# Nanobody edits against Pyrococcus abyssi eIF2α

Target, translation initiation factor 2 subunit alpha: AREYPEEGEFVVATVKRIHNYGAFLELDEYPGKEAFMHISEVASTWVRNIRDYLKEGQKVVAKVIRVDPRKGHIDLSLRRVTQQQRKAKLQEFKRAQKAENLLKLAAEKLGKDFETAWREVWVPLEEEWGEVYAAFEDAAKDGIDVLKGHVPDEWLPVLKEIIDNYVEVPTVTIDAEFEITVPKPNGVEIIKEALIRARDRANKEKDVEVKFTYLGAPRYRIDITAPDYYKAEEVLESIAEEILRVIKEAGGEATLLRKEK

Starting nanobody: QVQLQESGGGLVQAGGSLRLSCAASGQLFRKFAMGWYRQAPGKEREFVAAITSGGSTYYADSVKGRFTISRDNAKNTVYLQMNSLKPEDTAVYYCAASFSGSWVEGVPDEYDYWGQGTQVTVSS

The two are predicted to dock like this:
């Protein structure tokens, strides 16, 4: 991490001391750095009492408007931060905090201090993914092996455990129902084999999970989890095509029923 | 996955007290900021109280002086002591947790995990 923020950068800061003319803040992302926010930068409206807007210990998202590293001066603005910019920075900060806390837990489990974890895990992952939490999300999605070659192998089992327990991968799930009949003595086994085959074929695709649930003859529920709705629908159409074909060839009938919502 | 389970809700007369509890699973409780939110029928979910990982507390103006949030890191539990209850405190109370343990803003988006809620009903 850099020693000082850049002008124009959005930062998280904690209010430390409040005066009538402004406030002094600590930069959460730049340890040991103190910044100043003039009262004119607290809000876009006239500020009569700065304590109506700021409280000691309060965290804010602020824009860096001036940096003088020679004198150690950093000036912040709250009023120059849009709601969209604030929300984006909060999400970034929150994701970094999640990753840091997970790495601290991993380090504790390996008996290593956080400085070692930072050097061996954080820095390489930040360099390669741009954001450590994004690397954890990829590992949750595609398996821990995506981290091989980027961090020492000794970290991989503990990171896998932590990521599996704490990191959720965004996906979507759609559901539908089939009505399936095969008027033969072994009809249930024919239906079962068709569903298992279609499920297993679909589950070979990256980031796709298909599950069938028997609801009672002739009804079967399908749940498809996929990276987005377009992929989920594509998988559903493919499975429906296969099931309809196989069941019809066996002398049965299959119909796909879609939920409206 | 972190699970949050509220308990302690119920029916109470105006002026009475209740203590809500929220038990959390997992090894990261001490790193979380914990919060309580409530939602009355037909209204949006509103902030009630929060406590940072370091123990700093925050309250909505409507409950200051009447409610107290606390935490017990050894039991992975956060509490909401509610005194001098009023009919307008009637709501489903939700426990919430955030990995950003030092950050409390009072908006629902800051929290990563939510409980199922517990009903508090204050009769007049």
């Amino acid at each position: 991490a850099r020693e000082y923020p850049e002008e124009g950068e959005f930062v998280v800061a904690t209010v430390k001391r409040i005066h009538n003319y402004g406030a002094f803040l600590e930069l959460d992302e730049y340890p040991g750095k103190e910044a100043f926010m003039h009262i004119s930068e607290v809000a876009s409206t006239w500020v009569r009492n700065i304590r109506d807007y700021l409280k000691e210990g309060q965290k804010v998202v602020a824009k860096v408007i001036r940096v003088d590293p020679r004198k150690g001066h950093i000036d912040l603005s709250l009023r120059r931060v849009t709601q969209q910019q604030r929300k984006a920075k909060l999400q970034e900060f929150k994701r970094a905090q999640k990753a840091e806390n997970l790495l601290k837990l991993a380090a504790e489990k390996l008996g290593k201090d956080f400085e070692t974890a930072w050097r061996e895990v954080w820095v390489p992952l930040e360099e390669e993914w741009g954001e450590v939490y994004a690397a954890f999300e990829d590992a949750a999605k595609d398996g821990i092996d995506v981290l091989k070659g980027h961090v020492p192998d000794e970290w991989l089992p503990v990171l896998k455990e932590i990521i599996d327990n704490y990191v959720e991968v965004p996906t979507v799930t759609i559901d539908a129902e089939f009505e399936i009949t095969v008027p033969k003595p072994n009809g249930v086994e024919i239906i079962k084999e068709a569903l298992i085959r279609a499920r297993d074929r679909a589950n070979k695709e990256k980031d796709v999970e298909v599950k069938f649930t028997y609801l009672g003859a002739p009804r079967y529920r399908i749940d498809i989890t996929a990276p987005d709705y377009y992929k989920a629908e594509e998988v559903l159409e493919s499975i429906a095509e296969e099931i309809l074909r196989v069941i019809k060839e066996a002398g049965g009938e299959a119909t796909l029923l879609r939920k409206e919502k | 996955q972190v699970q949050l389970q509220e308990s302690g809700g119920g029916l109470v007369q105006a002026g009475g007290s209740l203590r809500l509890s929220c038990a959390a699973s997992g090894q990261l409780f001490r790193k979380f900021a914990m919060g309580w939110y409530r939602q009355a029928p037909g209204k949006e979910r509103e902030f009630v109280a929060a406590i940072t990982s370091g123990g700093s507390t925050y309250y909505a103006d409507s409950v200051k002086g009447r409610f107290t949030i606390s935490r017990d890191n050894a039991k992975n539990t956060v509490y909401l002591q509610m005194n001098s209850l009023k009919p307008e405190d009637t709501a489903v109370y939700y426990c919430a947790a955030s990995f950003s343990g030092s950050w409390v803003e009072g908006v629902p988006d800051e929290y990563d995990y939510w409980g199922q809620g517990t009903q508090v009903t204050v009769s007049s």

The site is mostly helical and rich in lysine. It centres on the target's R86 to K109, with K55 and K59 on one side and N165, Y166 and E168 on the other. Numbering is sequential along each chain and follows no antibody scheme. All structures and binding outcomes here are predictions, with no affinity measurements behind them. Each candidate edits the running best, initially the starting nanobody, and is compared with it.

## W103F

W103F, in CDR3, is predicted to be neutral and is not kept. Tryptophan and phenylalanine both only graze the target's K59, which suggests that the larger ring adds little here.

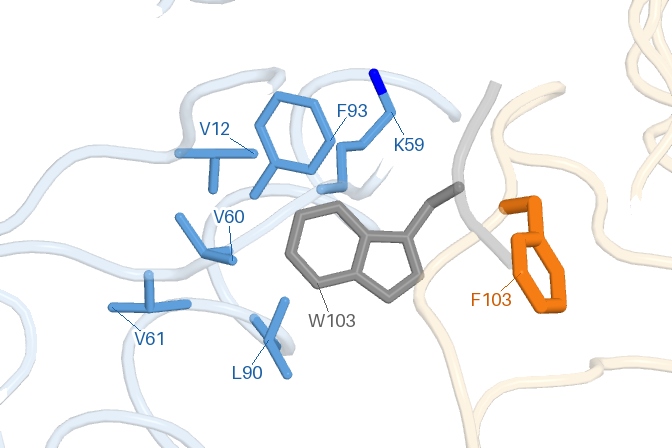
W103F near the target's K59, L90 and F93, with the old side chain gray, the new one orange and target residues blue. Only one of the repeated predictions is pictured each time, with dashes for its possible hydrogen bonds; the text counts only contacts that most of the models share.

## E105L

E105L, also in CDR3, is predicted to impair binding and is dropped. The glutamate only brushes the target's R86, yet with leucine the nanobody cannot be placed reliably. So faint a contact explains little, though an acid may suit this basic neighbourhood.

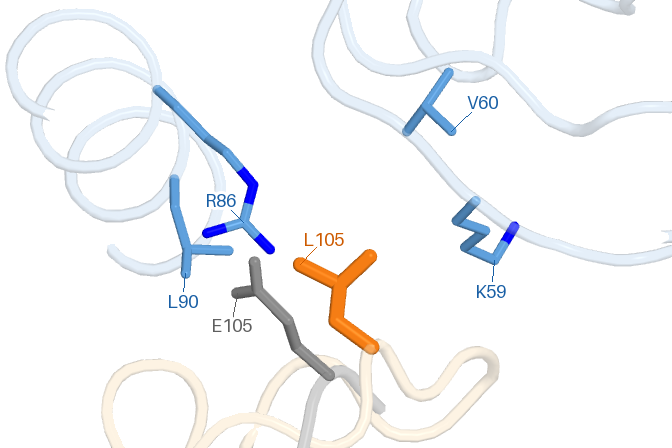
E105L beside the target's K59, R86 and L90.

## Q27D

Q27D, in CDR1, is a predicted gain and becomes the running best. Glutamine hydrogen-bonds to the target's K109 and, through its backbone, to Y166. Aspartate keeps the backbone bond, forms a salt bridge with K109, adds a hydrogen bond to Y166 and rests against L105. Pairing the lysine with a full negative charge probably drives the improvement.

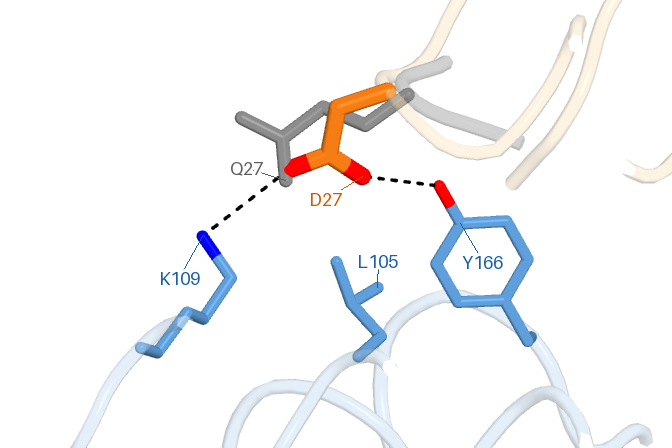
Q27D with the target's L105, K109 and Y166.

## E105Y

E105Y is expected to hurt badly and is set aside. In the running best, this CDR3 glutamate makes a backbone hydrogen bond to the target's R86; with tyrosine, no convincing complex emerges. Both an aliphatic and an aromatic replacement fare worse, so the charge may matter.

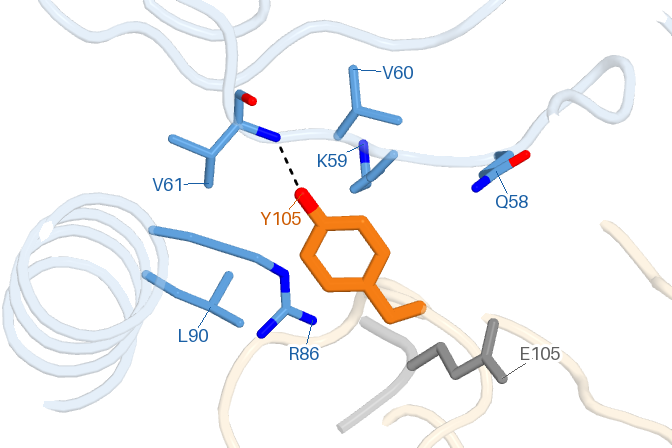
E105Y near the target's K59, V61, R86 and L90.

## F99E

F99E, in CDR3, brings a large predicted loss, leaving the running best unchanged. Phenylalanine lies against the target's K98, L102 and Y133, while its backbone hydrogen-bonds to N101. The glutamate variant has no dependable binding geometry. Burying a carboxylate among these side chains likely costs more than the nearby lysine repays.

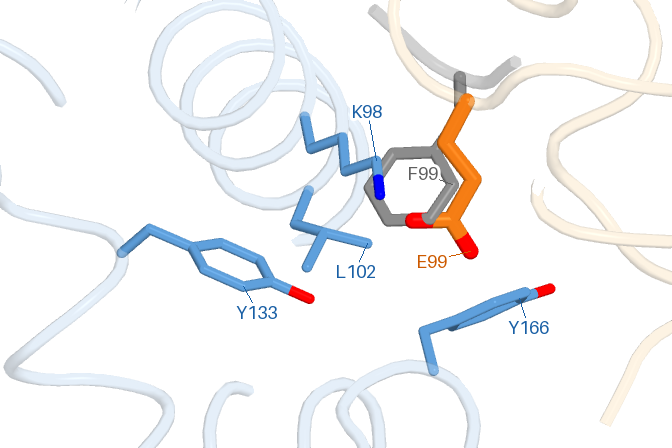
F99E among the target's K98, L102, Y133 and Y166.

## D112S

The CDR3 edit D112S is predicted to be strongly deleterious and is discarded. Aspartate sits against the target's K98 and forms a salt bridge with it. Serine, shorter and uncharged, cannot supply that pairing, which may be why the nanobody's placement becomes uncertain.

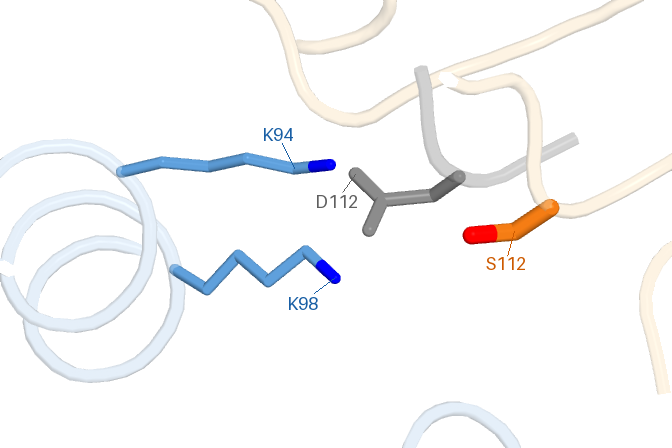
D112S beside the target's K94 and K98.

## D27T

D27T is predicted to impair binding severely, so aspartate stays in CDR1. Its salt bridge to the target's K109, hydrogen bonds to Y166 and contact with L105 give way to a complex too uncertain to interpret. With both glutamine and threonine behind aspartate, polarity alone seems a poor substitute for charge.

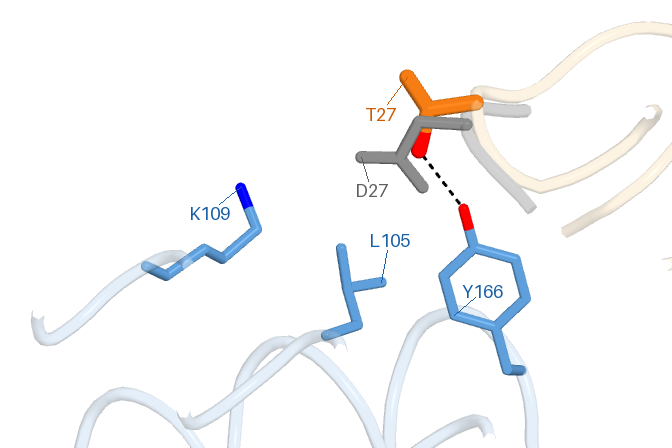
D27T with the target's L105, K109 and Y166.

## F99L

F99L is expected to help greatly and joins Q27D in the running best. Leucine keeps this CDR3 position's contacts with the target's K98 and L102 and its backbone bond to N101, but no longer reaches Y133. Elsewhere, the binder's Q1 gains a hydrogen bond to the backbone of the target's D164, while the binder's D27 loses one to the target's Y166. These shifts do not readily explain so large a gain; a smaller hydrophobic side chain may simply seat better against the helix.

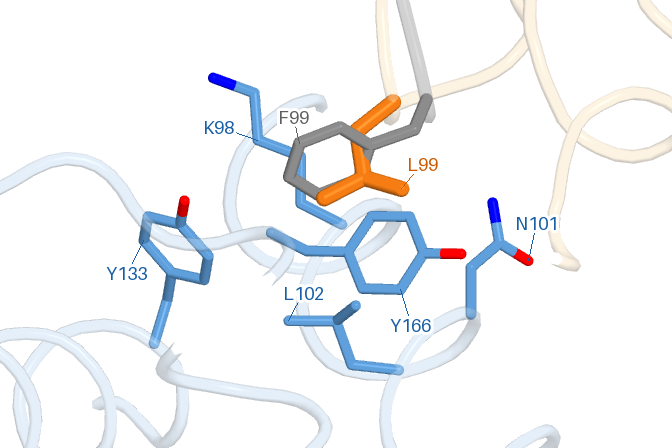
F99L among the target's K98, N101, L102 and Y133.

## L28F, Y58M and D112T

Together, L28F in CDR1, Y58M in CDR2 and D112T in CDR3 give a large predicted loss, and none is kept. Beforehand, the binder's L28 nestles against the target's L105 and Y166, its Y58 skims the target's G57, and its D112 pairs with the target's K98. Afterwards, no trustworthy arrangement is found. Removing the salt bridge is a plausible cause, given D112S, but the edits cannot be separated.

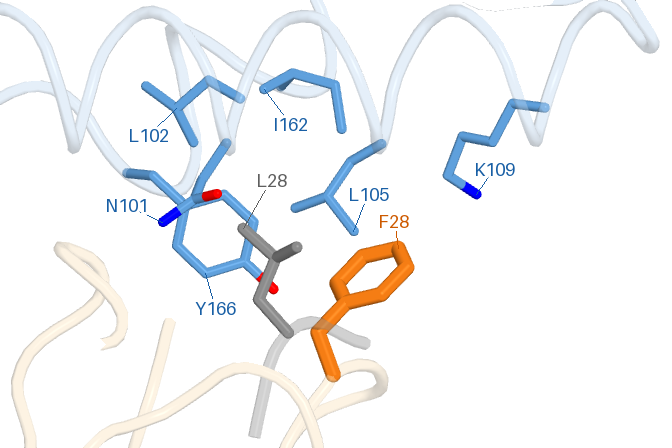
L28F near the target's L102, L105, I162 and Y166.

## F32Q, Y58Q, S100Y and V104W

Combining F32Q in CDR1, Y58Q in CDR2, and S100Y and V104W in CDR3 is expected to hurt severely, and the running best stands. The original residues meet the target at Y166, G57 (faintly), K94 and Q97, and L90, respectively. The edited nanobody has no well-defined position. Lost aromatic packing or crowding by the larger CDR3 side chains could be responsible, but no edit is isolated.

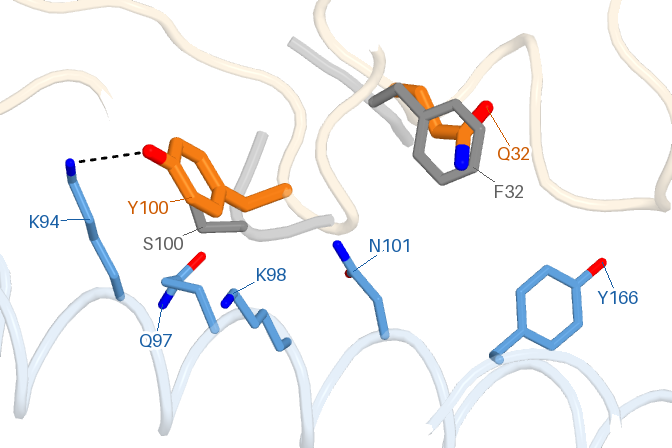
S100Y and F32Q with the target's K94, Q97, K98 and Y166.

## L28I, K31Y, S102M and Y113W

The set of L28I and K31Y in CDR1 with S102M and Y113W in CDR3 is predicted to be beneficial, and all four enter the running best.

Isoleucine retains packing against the target's L105 and Y166, though a backbone bond to Y166 goes. Tyrosine at 31 keeps contact with the target's N101 and leans on K104, where lysine had put two positive charges close together. Methionine trades serine's hydrogen bond to the target's Q97 for packing against K59, F93 and K94. Tryptophan stays against the target's Y166 but loses a hydrogen bond to its backbone.

Among other shifts, the binder's R30 gains a salt bridge with the target's E108, and its D27 regains a bond to the target's Y166. Less repulsion and more nonpolar contact may both contribute, although the credit belongs to the whole set.

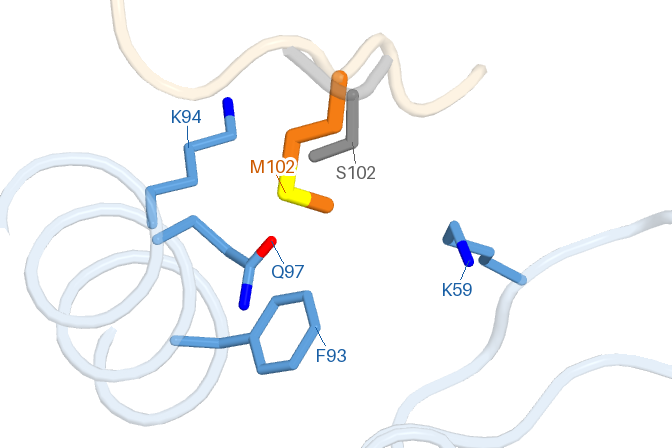
S102M among the target's K59, F93, K94 and Q97.

## M102Y

M102Y leaves predicted binding about the same, and methionine remains in CDR3. Tyrosine keeps the contacts with the target's K59 and F93 and exchanges K94 for Q97, apparently an even trade.

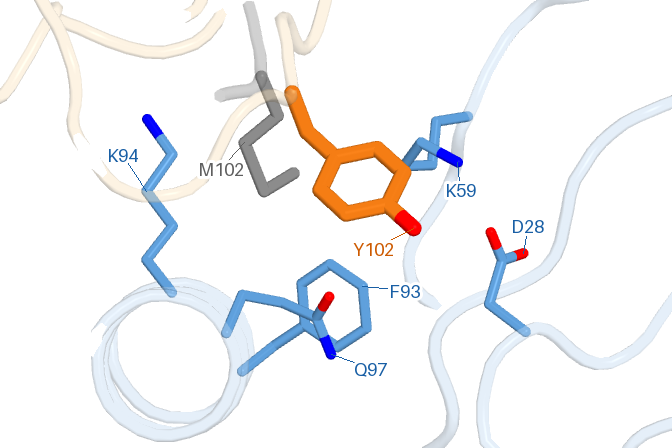
M102Y beside the target's K59, F93, K94 and Q97.

## M102W

M102W is predicted to be deleterious and is not carried forward. Tryptophan touches all of methionine's partners plus the target's L90 and Q97, so broader contact is not enough. Its bulk may shift the nanobody unfavourably. The binder's D27 loses contact with the target's L105, but that also happens with the neutral M102Y.

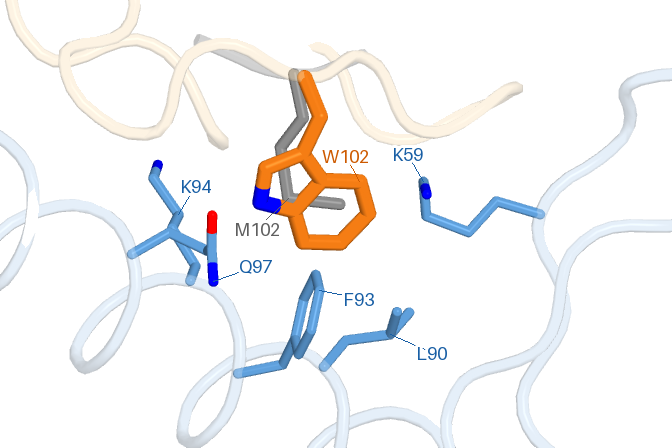
M102W with the target's K59, L90, F93, K94 and Q97.

## Y31Q

Y31Q, in CDR1, is predicted to be neutral, so tyrosine stays. Glutamine keeps contact with the target's N101 but not K104. The ring's packing therefore seems dispensable, though new contacts elsewhere may compensate.

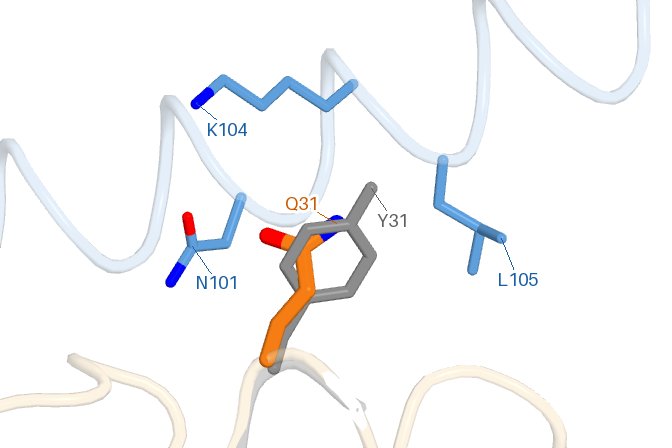
Y31Q near the target's N101, K104 and L105.

## The resulting design

The overall best carries Q27D, L28I, K31Y, F99L, S102M and Y113W, a large predicted gain over the start, with a confidently modelled interface.

Final nanobody: QVQLQESGGGLVQAGGSLRLSCAASGDIFRYFAMGWYRQAPGKEREFVAAITSGGSTYYADSVKGRFTISRDNAKNTVYLQMNSLKPEDTAVYYCAASLSGMWVEGVPDEYDWWGQGTQVTVSS

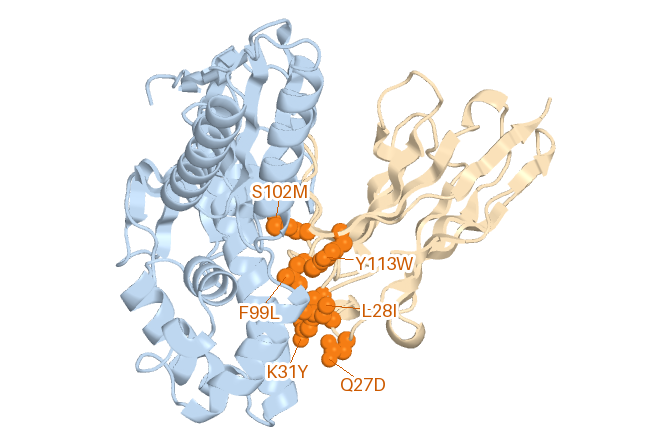
The final complex, with the target pale blue, the binder pale orange and side chains that differ from the start as orange spheres.

## What this target wants

The predictions favor acids facing the target's lysines: the binder's D27, E105 and D112 pair with K109, K55 and K98, respectively, in the final model. They also favor a hydrophobic centre, with leucine at binder position 99 against the target's K98 and L102. The binder's I28 and W113 help cover the target's Y166, though neither is tested alone.

Other binder positions allow more choice: methionine or tyrosine at 102, tyrosine or glutamine at 31, and tryptophan or phenylalanine at 103. The predictions argue against replacing those three acids with uncharged residues, putting glutamate at 99, or enlarging 102 to tryptophan.